Designing a minibinder for a ParE-like toxin

The target is a ParE-like toxin domain-containing protein from Enterobacterales, and the sequence used may cover just one domain of it.

Target sequence: MKPVILMPGLQVPRSAPPSCQKKAKEQVRRFRRGERNYKHLHVKGKHAPGRAWMKIDIGTSWRLLSRNSGDDWELLTHERYNNELWK

The site combines helical residues (H78, E79, Y81, N82, N83, L85, W86), strand residues (K55, R63) and loop residues (Y38 to H42, K44, T60). The binder is a 94-residue miniprotein.

Starting binder: MSEVERRLREVRSPAGRRVLRRFADAGERWLDDPSERNRDRLDDAMRRAYRRSKRERNGLWYLVIIFDPGAFDDAEDLRKLRRIARAARRVLNQ

All structures and outcomes here are model predictions, not experimental findings. Each round makes substitutions in the best design so far and is judged against it.

1. Problem: Binder D40, in helix 3, lies against target K44. Binder loop residue P69 rests on target L85 and W86 and shares a backbone hydrogen bond with target H42. What does D40→V + P69→R do? Solution: The pair is expected to reduce affinity and is dropped. No reliable pose emerges. Losing an acid beside a lysine could hurt, as could losing a rigid, well-seated proline, but the effects cannot be separated.

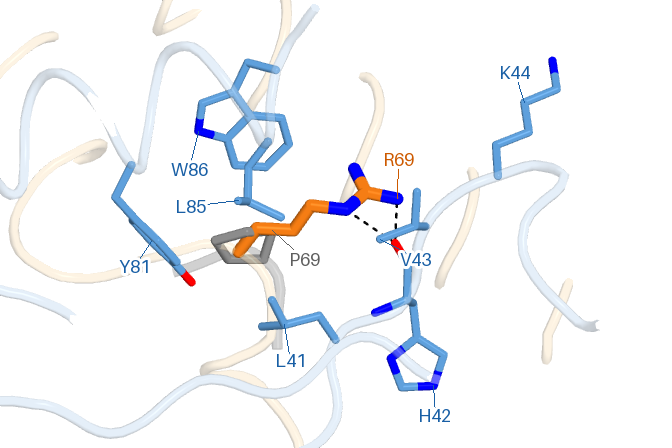
P69→R near target H42, L85 and W86, with the old side chain gray, the new one orange and target residues blue. Only one of the repeated predictions is pictured each time, with dashes for its possible hydrogen bonds; the text counts only contacts that most of the models share.

2. Problem: In binder helix 3, R39 leans on target H42, while Y50 contacts target N83 and W86 and hydrogen-bonds to N83. How does R39→K + Y50→L fare? Solution: Affinity is expected to fall, so neither is kept. The binder's placement becomes uncertain. Lysine retains the charge without arginine's flat tip, and leucine lacks both ring and hydroxyl, so either may fit less well.

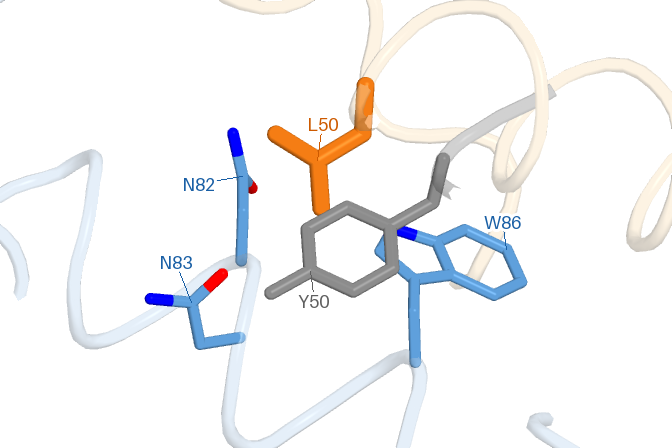
Y50→L beside target N82, N83 and W86.

3. Problem: Binder loop residue R57 grazes target E79. Binder A71, in another loop, sits against target H40, their backbones hydrogen-bonded. What follows from R57→H + A71→S? Solution: Affinity is expected to stay about the same, and the starting design stands. Binder H57 finds no lasting partner, and S71 only brushes target K39 and H40, suggesting that the original contacts contribute little.

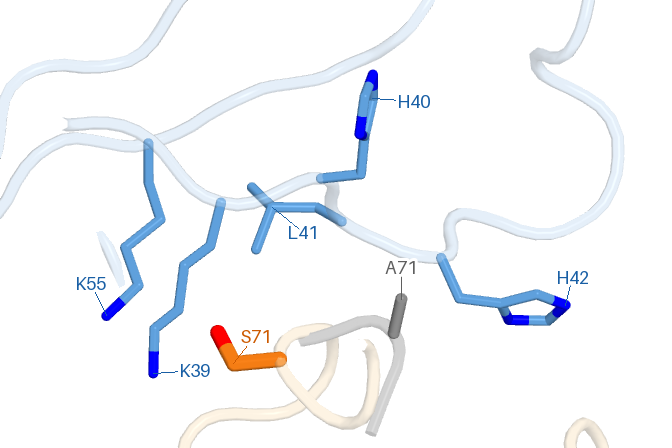
A71→S with target K39, H40 and H42.

4. Problem: Binder V64, in helix 4, touches target N82, and binder loop residue D74 forms a salt bridge with target K39. What is the effect of V64→Q + D74→K? Solution: Little change in affinity is expected, and the pair is not adopted. Binder Q64 hydrogen-bonds to target W86, while K74 merely skims target R36 and Y38. The salt bridge and several contacts elsewhere disappear. The new bond may offset these losses, or they may matter little.

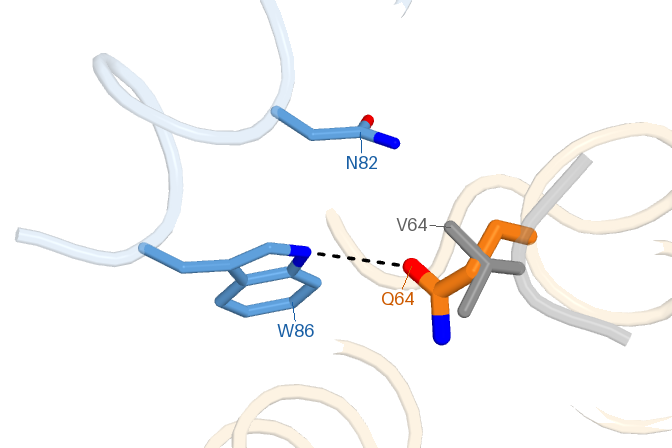
V64→Q near target N82 and W86, with the old binder laid onto the new pose.

5. Problem: Target H42 has a hydrogen bond with binder E36 and packs against binder R39, both in helix 3. How does the design respond to E36→M + R39→S? Solution: These substitutions are expected to reduce affinity and are discarded. The complex cannot be placed with confidence. Methionine is a poor hydrogen-bond partner and serine is short, so the histidine plausibly loses support from both.

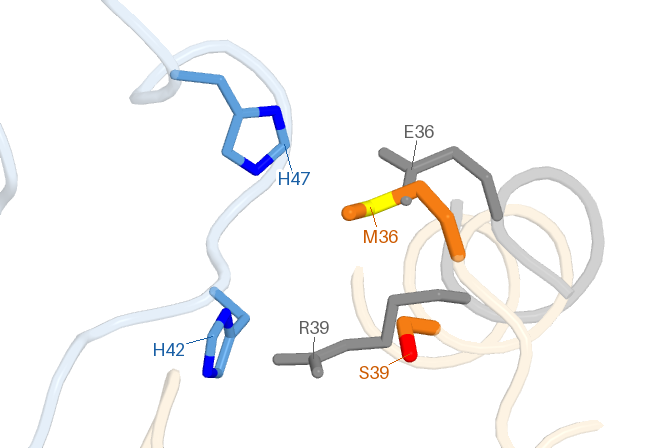
E36→M + R39→S near target H42 and H47.

6. Problem: Along binder helix 3, R39 meets target H42 and M46 meets target W86. What happens with R39→Q + M46→F? Solution: Lower affinity is expected, and the starting design remains. No dependable pose is found. A rigid phenyl ring may settle against the tryptophan less easily than flexible methionine, though losing the arginine could equally be responsible.

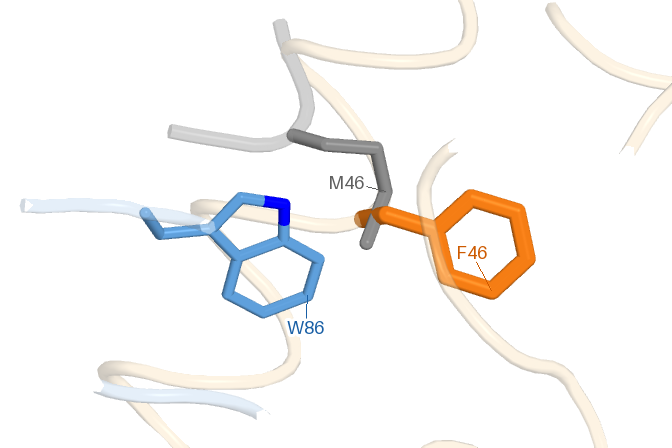
M46→F beside target W86.

7. Problem: Binder loop residue G70 makes only glancing contact with target H40, L41 and H42. What does G70→Y do on its own? Solution: It is expected to reduce affinity and is set aside. With the pose unresolved, contacts offer no explanation. One possibility is that a broad, stiff ring is hard to accommodate where the two loops meet.

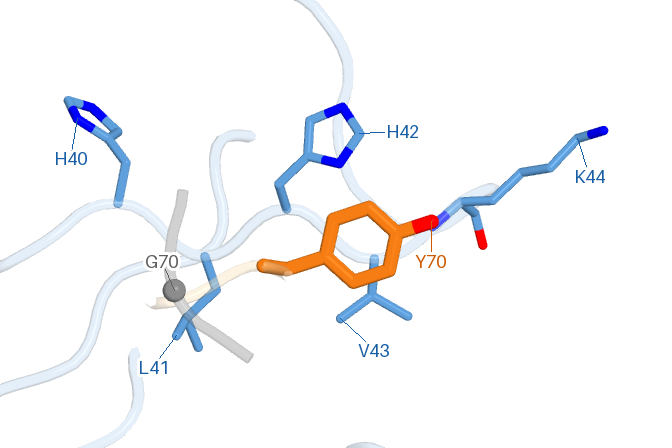
G70→Y near target H40, L41 and H42, with the variant laid onto the earlier design's pose.

8. Problem: Binder Y50 rests on target N83 and W86, hydrogen-bonding to N83. Binder I65, in helix 4, just reaches target H78 and N82. What comes of Y50→H + I65→L? Solution: The pair is expected to enhance affinity and becomes the best design so far. Binder H50 preserves the tyrosine's contacts, and the L65 backbone hydrogen-bonds to target H78. The binder's V64 backbone also bonds to target N82, and its D68 gains a salt bridge with target R63, although backbone bonds to target H40 and H42 are lost. Helix 4 may be better seated, but neither substitution can be credited alone.

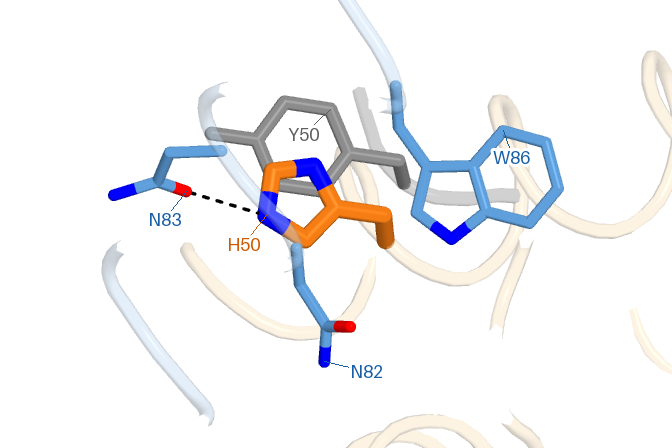
Y50→H with target N82, N83 and W86.

9. Problem: Binder E36 now only grazes target H42. Binder R47, in helix 3, lies on target W86 near the like-charged target K44, and binder loop residue F67 has no stable partner. How does E36→R + R47→K + F67→H turn out? Solution: Expected affinity drops, so the round 8 design stays. The pose is uncertain. Added positive charge may be unwelcome near this basic target loop, and lysine may cover the tryptophan less well than arginine.

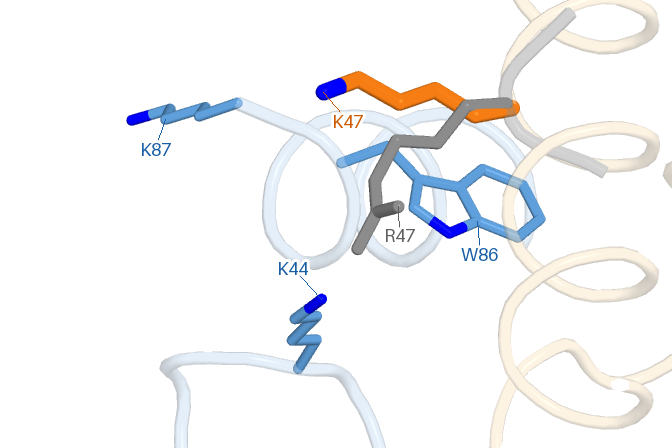
R47→K near target K44, W86 and K87.

10. Problem: The backbone of binder L65 hydrogen-bonds to target H78, and binder D74 pairs with target K39. What is the result of L65→P + D74→Q? Solution: This is expected to reduce affinity sharply and is rejected. No convincing pose remains. Proline, which lacks a backbone NH and distorts helices, is the likelier cause, since the D74 salt bridge was lost without apparent net cost in round 4.

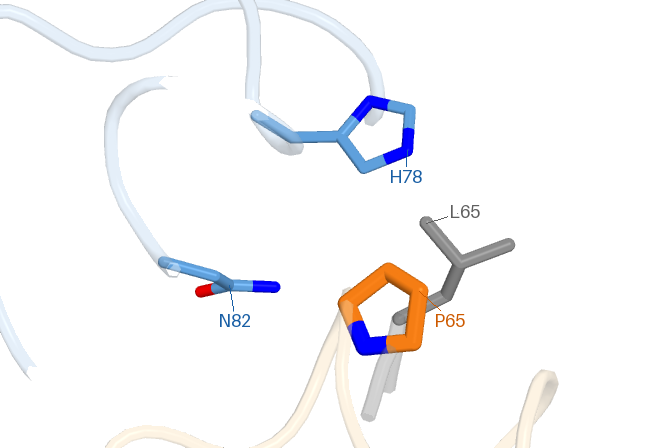
L65→P beside target H78 and N82.

11. Problem: Binder L65 has its backbone bond to target H78, while binder F67 makes no persistent contact. What does L65→F + F67→Y bring? Solution: The pair is expected to enhance affinity greatly and is carried forward. Binder F65 keeps the bond and packs against target T60 and H78, and Y67 settles on target W86. Binder H50 reaches target N82, and P69 regains its backbone bond with target H42. The added packing seems to outweigh losing the binder's V64 backbone bond and its salt bridges to target R63 and K39 from D68 and D74, though each ring's share is unknown.

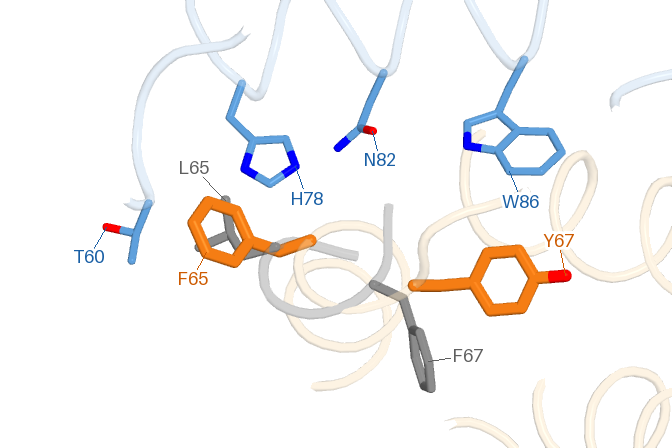
L65→F + F67→Y with target T60, H78, N82 and W86.

12. Problem: Binder H50 contacts target N82, N83 and W86 and hydrogen-bonds to N83. Its neighbor R51 has no regular target partner. How does H50→F + R51→F perform? Solution: A large reduction in affinity is expected, and the round 11 design is retained. Binder F50 touches the same residues without the hydrogen bond, F51 hardly reaches target W86, and bonds around target H42 rearrange. These contacts do not clearly explain so large a drop, though replacing a mostly unengaged arginine with a greasy ring may contribute.

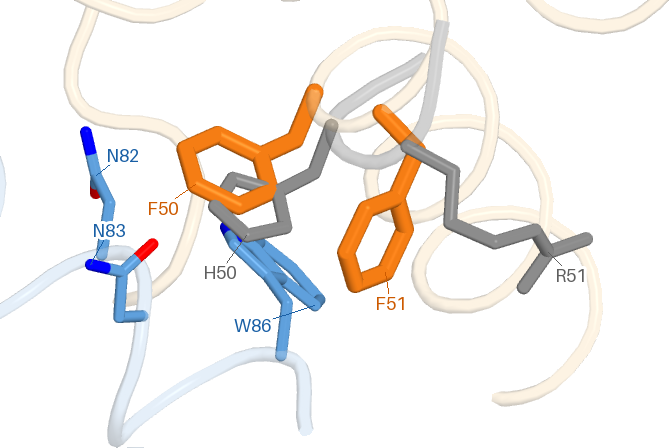
H50→F + R51→F near target N82, N83 and W86.

13. Problem: Binder D43, in helix 3, lightly touches target H42, V43, K44 and W86, and binder G70 skims target H40 and H42. What happens with D43→Q + G70→R? Solution: Together they are expected to reduce affinity substantially, so both are dropped. There is no trustworthy pose to inspect. Removing an acid while adding a base may be costly near target K44, but that does not tell us which substitution matters more.

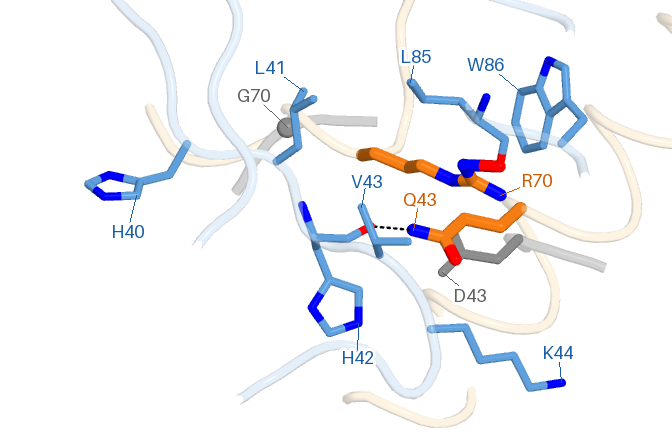
D43→Q + G70→R near target H42, K44, L85 and W86.

14. Problem: Binder R39 lies against target H42 and now hydrogen-bonds to its backbone. What does R39→E do alone? Solution: It is expected to reduce affinity and is not kept. Binder E39 scarcely touches the histidine. Binder D43 gains contacts with target V43 and K44, while binder R47 approaches the like-charged target K46. Arginine's reach and hydrogen-bond donors probably suit this spot, consistent with rounds 2, 5 and 6.

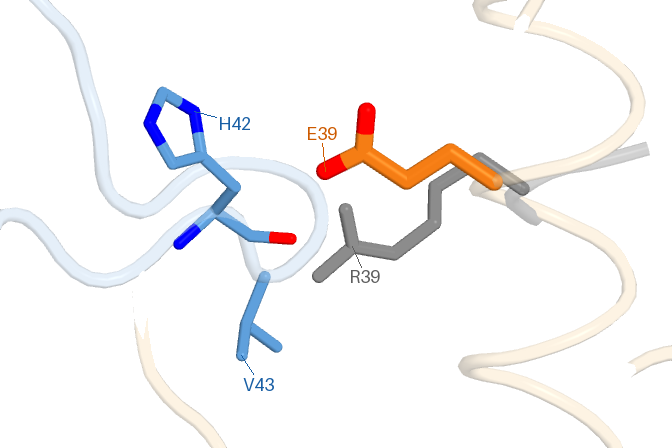
R39→E beside target H42 and V43.

15. Problem: Binder H50 touches target N82, N83 and W86, with a hydrogen bond to N83. Binder G70 brushes target H40 and H42, and binder loop residue D73 has no lasting contact. What comes of H50→F + G70→R + D73→N? Solution: The trio is expected to enhance affinity and becomes the best design so far. The pose shifts, and binder F50 extends its packing to target E79. Binder R70 lies across target L85 and W86, hydrogen-bonds to target N82, and takes over P69's backbone bond with target H42. Binder N73 stays unengaged, Y67 leaves target W86, and D43 hydrogen-bonds to that tryptophan. F50 and R70 appeared in unfavorable pairs earlier, so their value probably depends on context, perhaps on keeping binder R51 and D43.

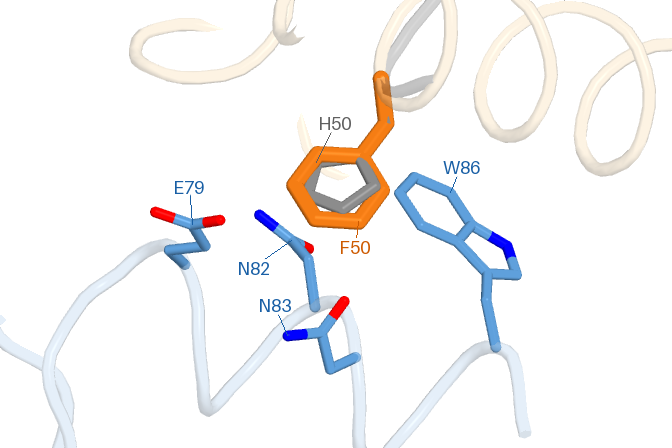
H50→F near target E79, N82, N83 and W86, with the old binder laid onto the new pose.

16. Problem: Binder F65 packs against target T60 and H78, and its backbone now hydrogen-bonds to target R63. What is the effect of F65→L? Solution: The substitution is expected to enhance affinity and is kept. Binder L65 retains the backbone bond and the H78 packing but leaves target T60, and binder hydrogen bonds to target H40 and H42 from F72 and E36 disappear. The contacts do not explain the gain, though the smaller side chain may fit the shifted pose more comfortably.

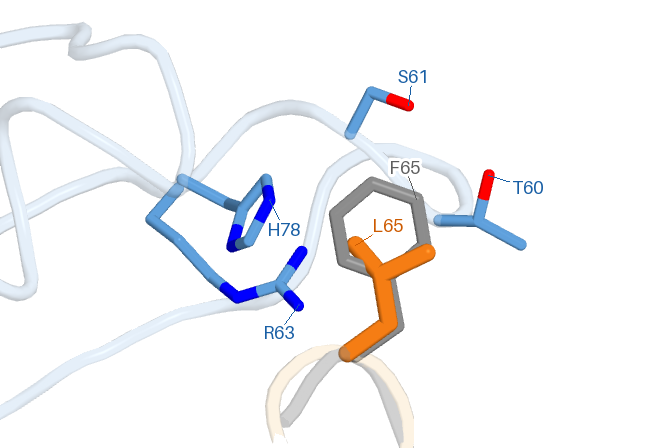
F65→L with target T60, R63 and H78.

The round 16 design is the best overall. It differs from the start by Y50→F + I65→L + F67→Y + G70→R + D73→N, has a confidently predicted interface, and is expected to enhance affinity greatly over the starting design.

Final binder: MSEVERRLREVRSPAGRRVLRRFADAGERWLDDPSERNRDRLDDAMRRAFRRSKRERNGLWYLVLIYDPRAFNDAEDLRKLRRIARAARRVLNQ

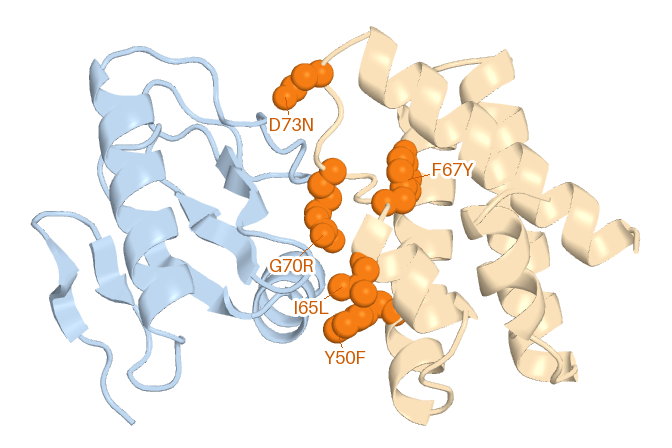
The whole final complex, with the target pale blue, the binder pale orange and side chains that differ from the start as orange spheres.

What does this target want from a binder? The predictions favor close packing around target W86, supplied by binder M46, R47, F50, P69 and R70, with a hydrogen bond from D43. Binder position 50 suits a ring against the target's helical patch, and position 65 suits a hydrophobic side chain against target H78, with leucine preferred to phenylalanine in the final pose. Arginine is favored at binder position 39 for target H42 and, in the right combination, at position 70 for target N82, L85 and W86. Complementary charges complete the modelled interface: binder D68 meets target K55, binder R57 meets target E79, and binder D74 and D77 meet target K39, although R57 and D74 appeared replaceable early on.

The predictions disfavor glutamate at binder position 39 and tyrosine at position 70. With less certainty, because these came in combinations, they also argue against proline at 65, phenylalanine at 51, and giving up the acids at 40 and 43 near target K44.